Student: The target is a winged helix-turn-helix transcriptional regulator: MNTDVFAAVANPTRREILEAVRDEPRSVTELTALFDLSRPAVSEHLRILRLAGLVREEPQGQRRIYHLEPAPLAELGEWLHPFERYWRDRLGDLARTLDDITEPDTEAQPDTATEHETRPRNGDQR

The starting nanobody, numbered sequentially, is: EVQLVESGGGLVQAGGSLRLSCVASGIPLMFYANAWYRQPPGNERDWVATIIGSTTEYADSVKGRFTVSRDNAKNTLYLQMNSLEPEDTATYYCWDDSGNIWGQGTLVTVSS

In silico complex, binder last:
Amino acid sequence: MNTDVFAAVANPTRREILEAVRDEPRSVTELTALFDLSRPAVSEHLRILRLAGLVREEPQGQRRIYHLEPAPLAELGEWLHPFERYWRDRLGDLARTLDDITEPDTEAQPDTATEHETRPRNGDQR
Amino acid sequence: EVQLVESGGGLVQAGGSLRLSCVASGIPLMFYANAWYRQPPGNERDWVATIIGSTTEYADSVKGRFTVSRDNAKNTLYLQMNSLEPEDTATYYCWDDSGNIWGQGTLVTVSS
């Protein structure tokens, strides 16, 4: 049974859950503590992710441990691939611009579009 | 603001049927996942059913008796409950993915 991977990852909380289980397998109790959400809410997010094939549950006694299943994320990558031309061309334009600038000798600063992870996630906890 | 309002609960005899409604405002339900949960008196809230797109899943205790559905024109989530049993007595809550919110609940009492 397949659900829409795009819908599954559209929710910011589910993206954070995926990141947490990417780092290591997690129980519902651990995720509840990490996100300050009720246990039923965490359980429902995990059900949505499981139905999309993005996590699998492993029984461990009375606990269930959730593991990342990254393969369905390939659908997102395949969808994005044709759109890379729109920003790939801009990178080519930038490279030509930098070559023109660096033809003089000294002010070669490759400082365009620096991508720092300086922001916490917006859309965090509702 | 996203708000959820459940209705349709009440007292019903065993073997009877009820249809619960959950009306959402603020966002269309079709774009997100929705679920029904229930809280029996003195107990924890239990999962009942989930709908994502056209995919549905049910707790074993309600399979074949309950049906979850959505109506786009009314922005409403439904739970059709048939062949009700006293063990189905609970406050029923709807849940919305986008707001990660619950409604206030609607009480269903099934008398034997």

Tutor: Every structure and outcome here is a computed prediction, not a laboratory measurement.

Student: What does T55N do? The binder's Thr55, in CDR2, only grazes the target's Met1 and Asn2.

Tutor: It is predicted to strengthen binding. Asn55 hydrogen-bonds to the target's Asp4 and Leu51 backbone, and rests against Leu51. Its amide probably reaches partners that threonine cannot. This variant becomes the parent.

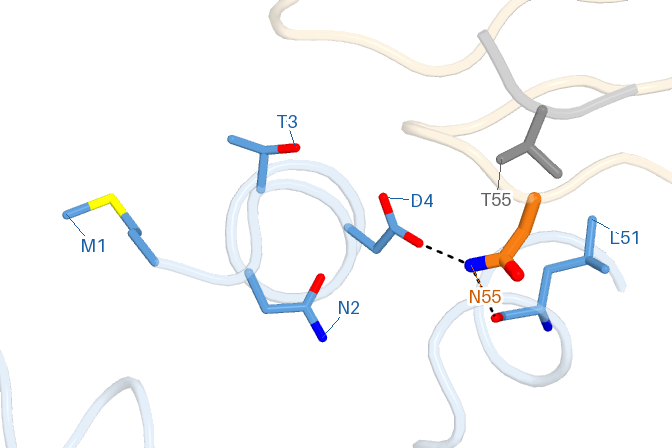
T55N with target Met1, Asn2, Asp4 and Leu51, showing the old side chain in gray, the new in orange and the target in blue. Throughout, dashed lines are the polar contacts of just the one model drawn; the text follows the consensus of the predictions, so the two can differ.

Student: And F31D+A33S in CDR1? Phe31 brushes the target's Ala7, while Ala33 sits against its Ile48.

Tutor: The modelled interface deteriorates. Asp31 finds no steady partner, Ser33 still meets Ile48, and the binder shifts, costing its Ile52 contact with target Asp4, Ala7 and Ala8. Added polarity may suit this greasy patch poorly, but neither mutation is isolated.

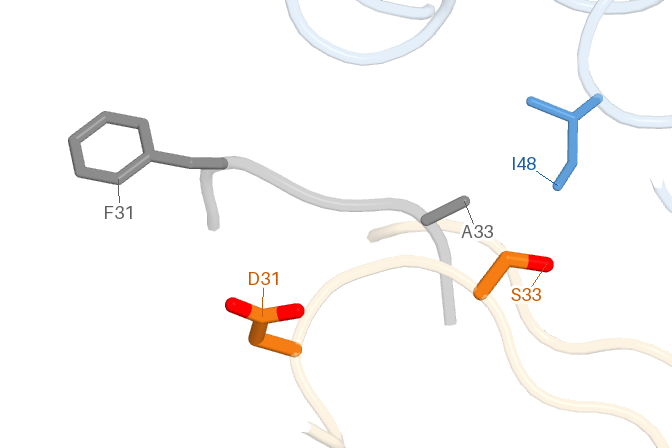
F31D+A33S with target Ile48.

Student: What about I52N? Ile52, in CDR2, nestles against the target's Asp4, Ala7, Ala8 and Leu51.

Tutor: That is predicted to be severely damaging, and no reliable pose emerges. A polar amide is probably a poor match for this largely nonpolar surface.

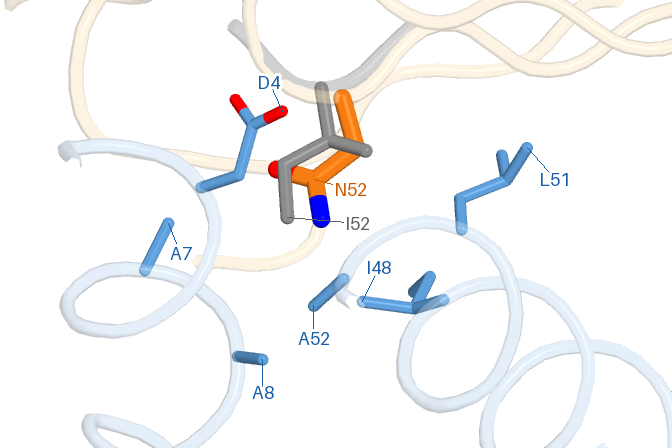
I52N with target Asp4, Ala7, Ala8 and Leu51.

Student: In CDR2, Glu57 forms a salt bridge with the target's Arg50 and touches its Arg47 and Leu51. How does E57V fare?

Tutor: It is predicted to weaken binding. Val57 keeps only the Leu51 contact, so losing the charge pair is the likely cost.

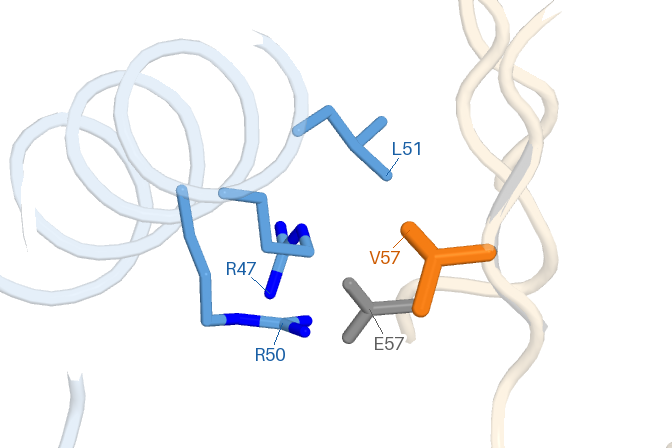
E57V with target Arg47, Arg50 and Leu51.

Student: Take A33W+T50R. Ala33 meets the target's Ile48; Thr50, in CDR2, hydrogen-bonds to its Glu44 and touches Arg47 and Leu51.

Tutor: The modelled interface deteriorates sharply, leaving no dependable placement. Both side chains grow considerably and may crowd the interface, though either could be responsible.

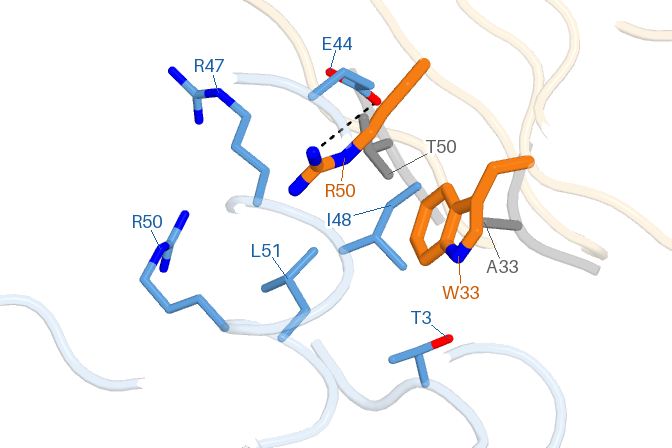
A33W+T50R with target Glu44, Arg47, Ile48 and Leu51.

Student: What does I52H do where Ile52 lies on the target's Asp4, Ala7, Ala8 and Leu51?

Tutor: It is predicted to diminish binding greatly, and the binder's position becomes uncertain. A flat, polar ring probably cannot reproduce isoleucine's fit.

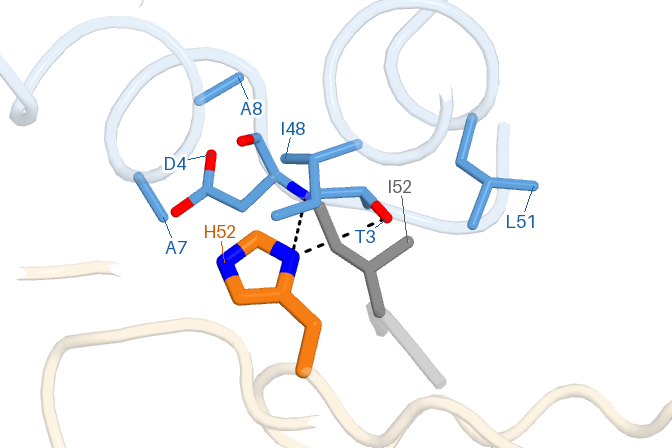
I52H with target Asp4, Ala7, Ala8 and Leu51.

Student: Trp95, in CDR3, lies across the target's Glu44 and Ile48. What happens with W95M?

Tutor: Binding is predicted to weaken substantially. Met95 reaches Glu44 but not Ile48, and the binder's Asp97 loses its hydrogen bond to target Asn11. Methionine is hydrophobic too, so the ring's breadth seems to matter.

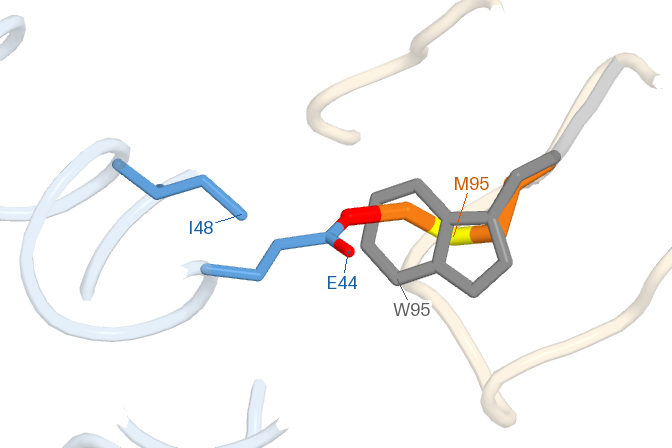
W95M with target Glu44 and Ile48.

Student: And I52Y, at the site facing the target's Asp4, Ala7, Ala8 and Leu51?

Tutor: The modelled interface deteriorates badly, with no credible pose. Tyrosine may simply be too bulky here.

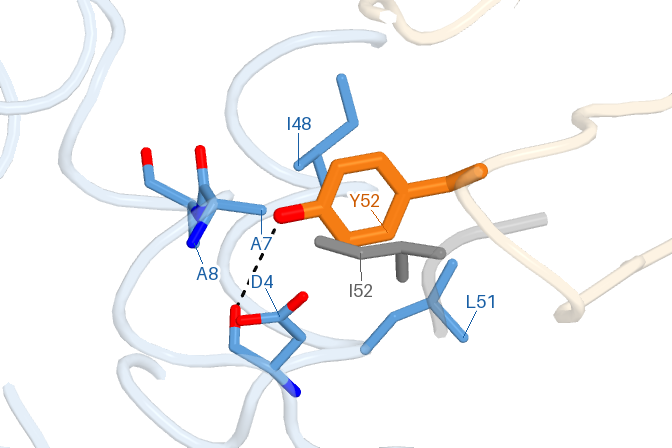
I52Y with target Asp4, Ala7, Ala8 and Leu51.

Student: How about I52L, replacing the same isoleucine against those same target residues?

Tutor: It is predicted to boost binding greatly. The pose shifts: Leu52 touches target Asp4, Leu51 and Ala52, while the binder's Asp97 settles against target Ile48. Leucine keeps the size and nonpolar character that asparagine, histidine and tyrosine alter, and its different branching probably seats it better. This is the new parent.

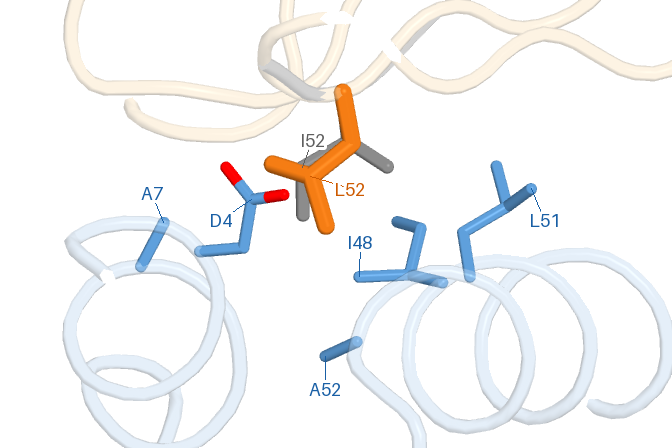
I52L with target Asp4, Ile48, Leu51 and Ala52.

Student: What of F31K+E57D? Phe31 skims the target's Ala7; Glu57 pairs with its Arg50 and touches Arg47.

Tutor: The pair is predicted to be advantageous. Lys31 still only skims Ala7, while Asp57 keeps the salt bridge and touches Leu51 instead of Arg47. The shorter acid may fit more snugly, but the credit cannot be assigned. Both mutations join the parent.

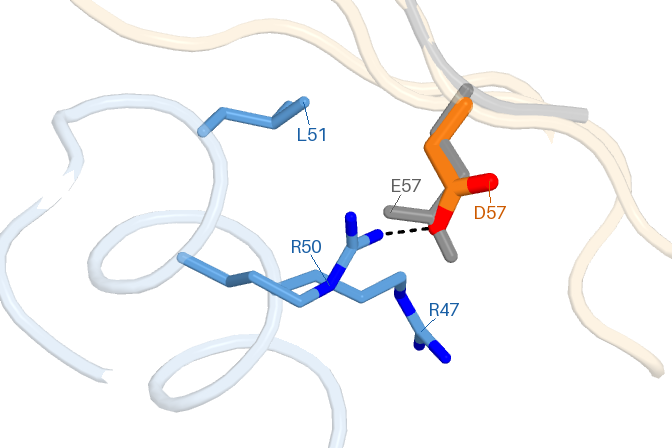
E57D with target Arg47, Arg50 and Leu51.

Student: Consider D57F+D97V. Asp57 pairs with the target's Arg50 and touches Leu51; Asp97, in CDR3, pairs with its Arg14 and touches Ile48.

Tutor: This variant is predicted to be highly damaging and cannot be placed with confidence. Neither replacement can form a salt bridge, which plausibly explains it, though their separate costs are unknown.

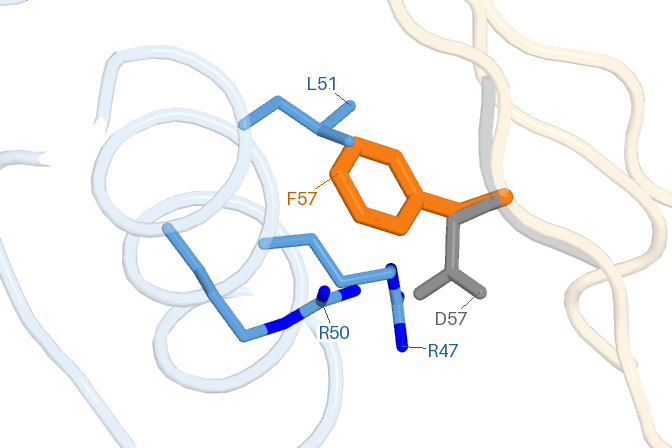
D57F with target Arg47, Arg50 and Leu51.

Student: And G53E+N55D? Gly53, in CDR2, hardly meets the target's Asp4, while Asn55 hydrogen-bonds to Asp4 and the Leu51 backbone.

Tutor: Predicted binding diminishes sharply. Glu53 touches target Thr3, Asp4 and Ala7, but Asp55 loses those hydrogen bonds and puts negative charge beside Asp4. Repulsion is a likely cause, and both mutations may contribute.

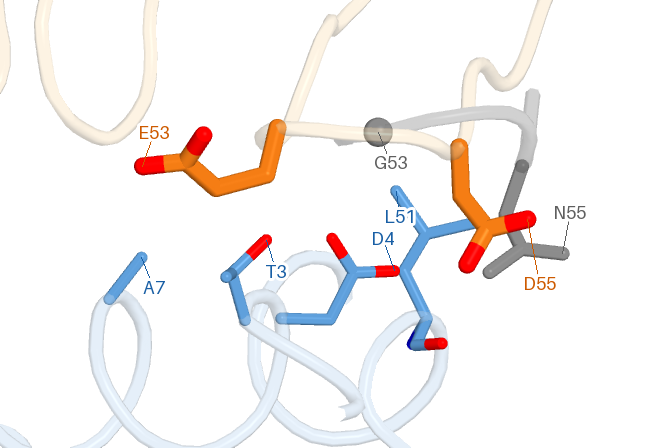
G53E+N55D with target Thr3, Asp4, Ala7 and Leu51.

Student: Asn34, in CDR1, has no steady contact with the target. What does N34Q do?

Tutor: It is predicted to be tolerated. Gln34 also stays clear of the target, which probably explains the lack of change. The parent keeps Asn34.

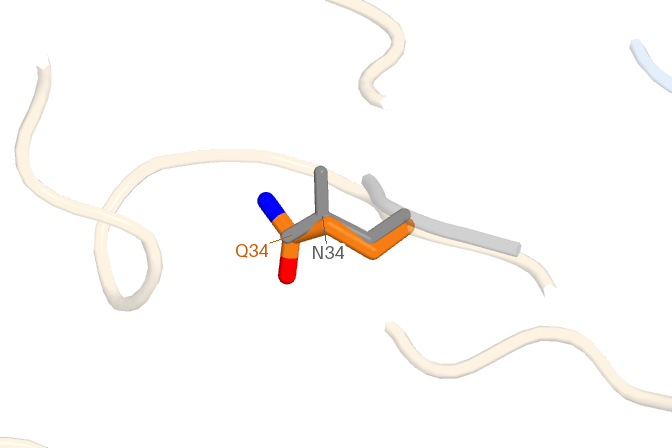
N34Q, with no target residue near enough to draw.

Student: What about M30R+Y32F in CDR1? Met30 has no lasting target contact, and Tyr32 leans on the target's Ala7.

Tutor: The modelled interface holds about level. Arg30 finds no partner and Phe32 only brushes Ala7, suggesting that this edge contributes little. Neither mutation is kept.

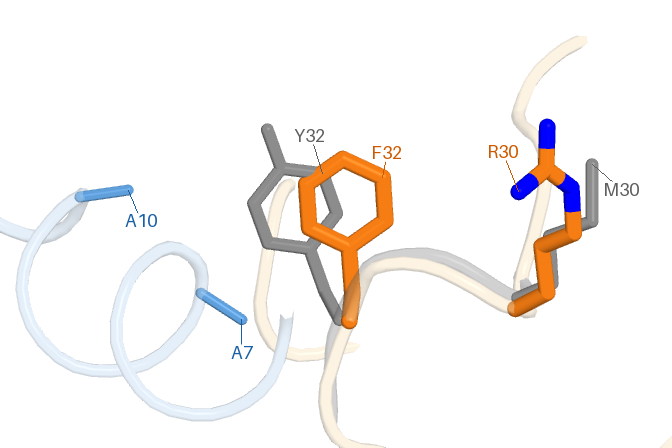
M30R+Y32F with target Ala7 and Ala10.

Student: Thr50 hydrogen-bonds to the target's Glu44 and touches its Leu51. How does T50Q fare?

Tutor: It is predicted to weaken binding drastically, with no trustworthy pose. Glutamine can donate hydrogen bonds too, but is probably too long for the space.

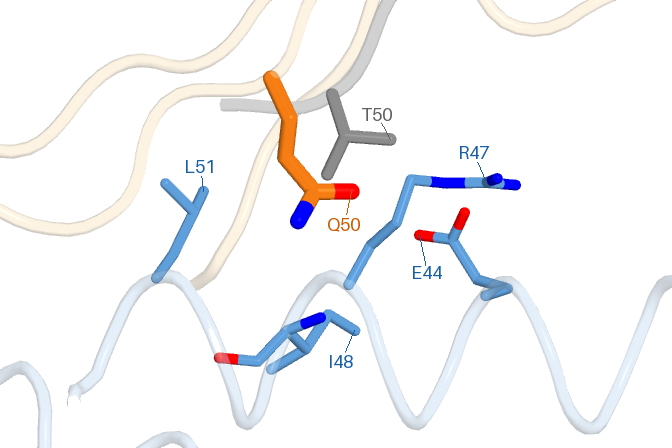
T50Q with target Glu44, Arg47, Ile48 and Leu51.

Student: And G53D, where the glycine just grazes the target's Asp4?

Tutor: The modelled interface deteriorates. Asp53 hydrogen-bonds to target Thr3 and, through its backbone, to Asp4, yet its charge sits close to Asp4's. As with Glu53, new contacts apparently fail to offset an acid beside an acid.

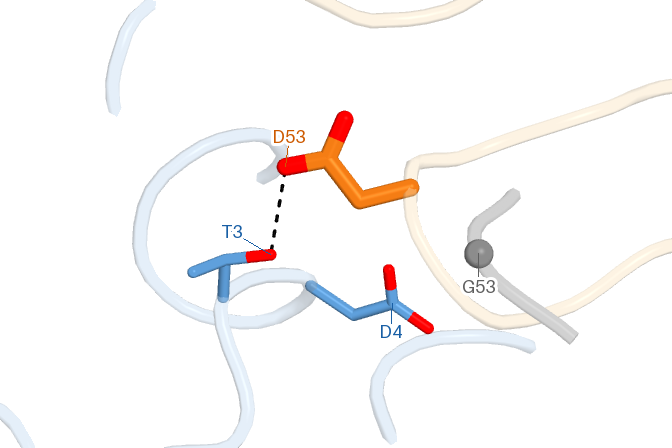
G53D with target Thr3 and Asp4.

Student: What happens with T50L+D97N? Thr50 hydrogen-bonds to the target's Glu44, and Asp97 pairs with its Arg14.

Tutor: Binding is predicted to diminish severely, and no pose is convincing. Leucine is larger and lacks the hydroxyl, while asparagine lacks the charge. Either change could account for it.

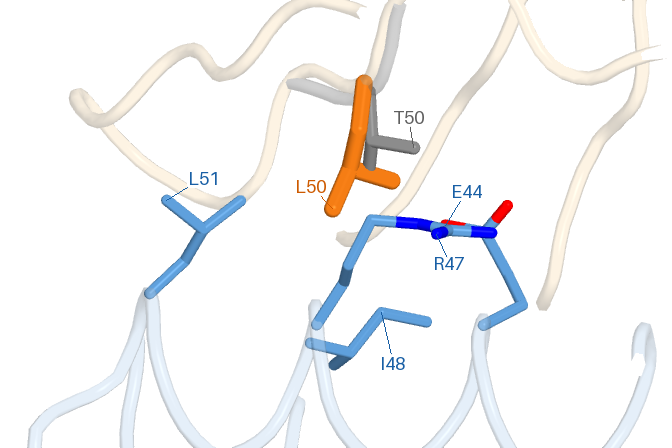
T50L with target Glu44, Arg47, Ile48 and Leu51.

Student: Then A35I+L52N? Ala35, in CDR1, lightly touches the target's Glu44; Leu52 sits against its Asp4, Leu51 and Ala52.

Tutor: That is predicted to be very damaging, with the binder's placement unresolved. Asn52 alone had a similar effect in an earlier parent, so it may suffice, leaving the effect of Ile35 unknown.

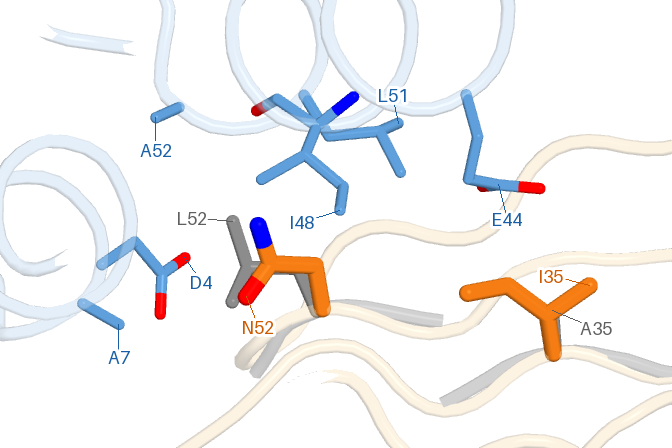
A35I+L52N with target Asp4, Glu44, Leu51 and Ala52.

Student: What does P28D do? Pro28, in CDR1, makes no regular contact with the target.

Tutor: It is predicted to be tolerated, with no clear gain. Asp28 makes none either, so it probably lies outside the interface. The parent stays as it is.

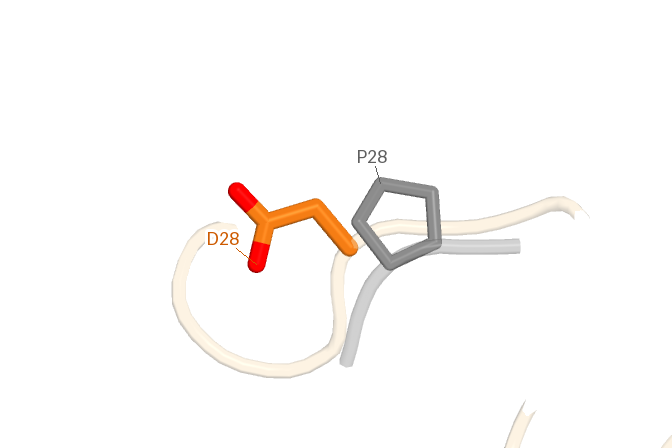
P28D, with no target residue close enough to show.

Student: Which design comes out best overall?

Tutor: The one carrying F31K+I52L+T55N+E57D, whose modelled interface is confident and greatly improved over the start: EVQLVESGGGLVQAGGSLRLSCVASGIPLMKYANAWYRQPPGNERDWVATILGSNTDYADSVKGRFTVSRDNAKNTLYLQMNSLEPEDTATYYCWDDSGNIWGQGTLVTVSS

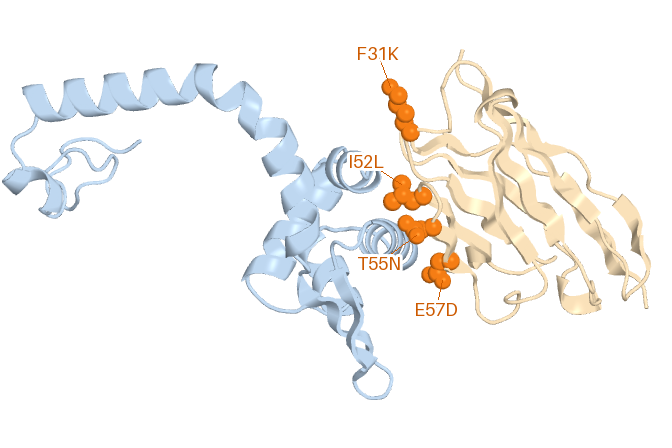
The final complex, with the target pale blue, the binder pale orange and side chains that differ from the start as orange spheres.

Student: So what does this target want from a binder?

Tutor: The predictions favor nonpolar cover for the target's helical Ile48, Leu51 and Ala52: leucine at binder position 52, a broad tryptophan at 95 and a small alanine at 33. Around these, they favor a compact Thr50 hydrogen-bonding to target Glu44, a neutral Asn55 bonding to target Asp4 and the Leu51 backbone, and acids at 57 and 97 facing target Arg50 and Arg14. The binder's framework Tyr37 and Trp47 also meet target Glu44 and Arg47, although no variant tests them.

They disfavor polar or aromatic residues at binder position 52, larger side chains at 50, acids near target Asp4, and giving up the salt bridges, though Asp97 changes only alongside other mutations. Binder positions 28, 30 and 34 appear to tolerate the substitutions tried.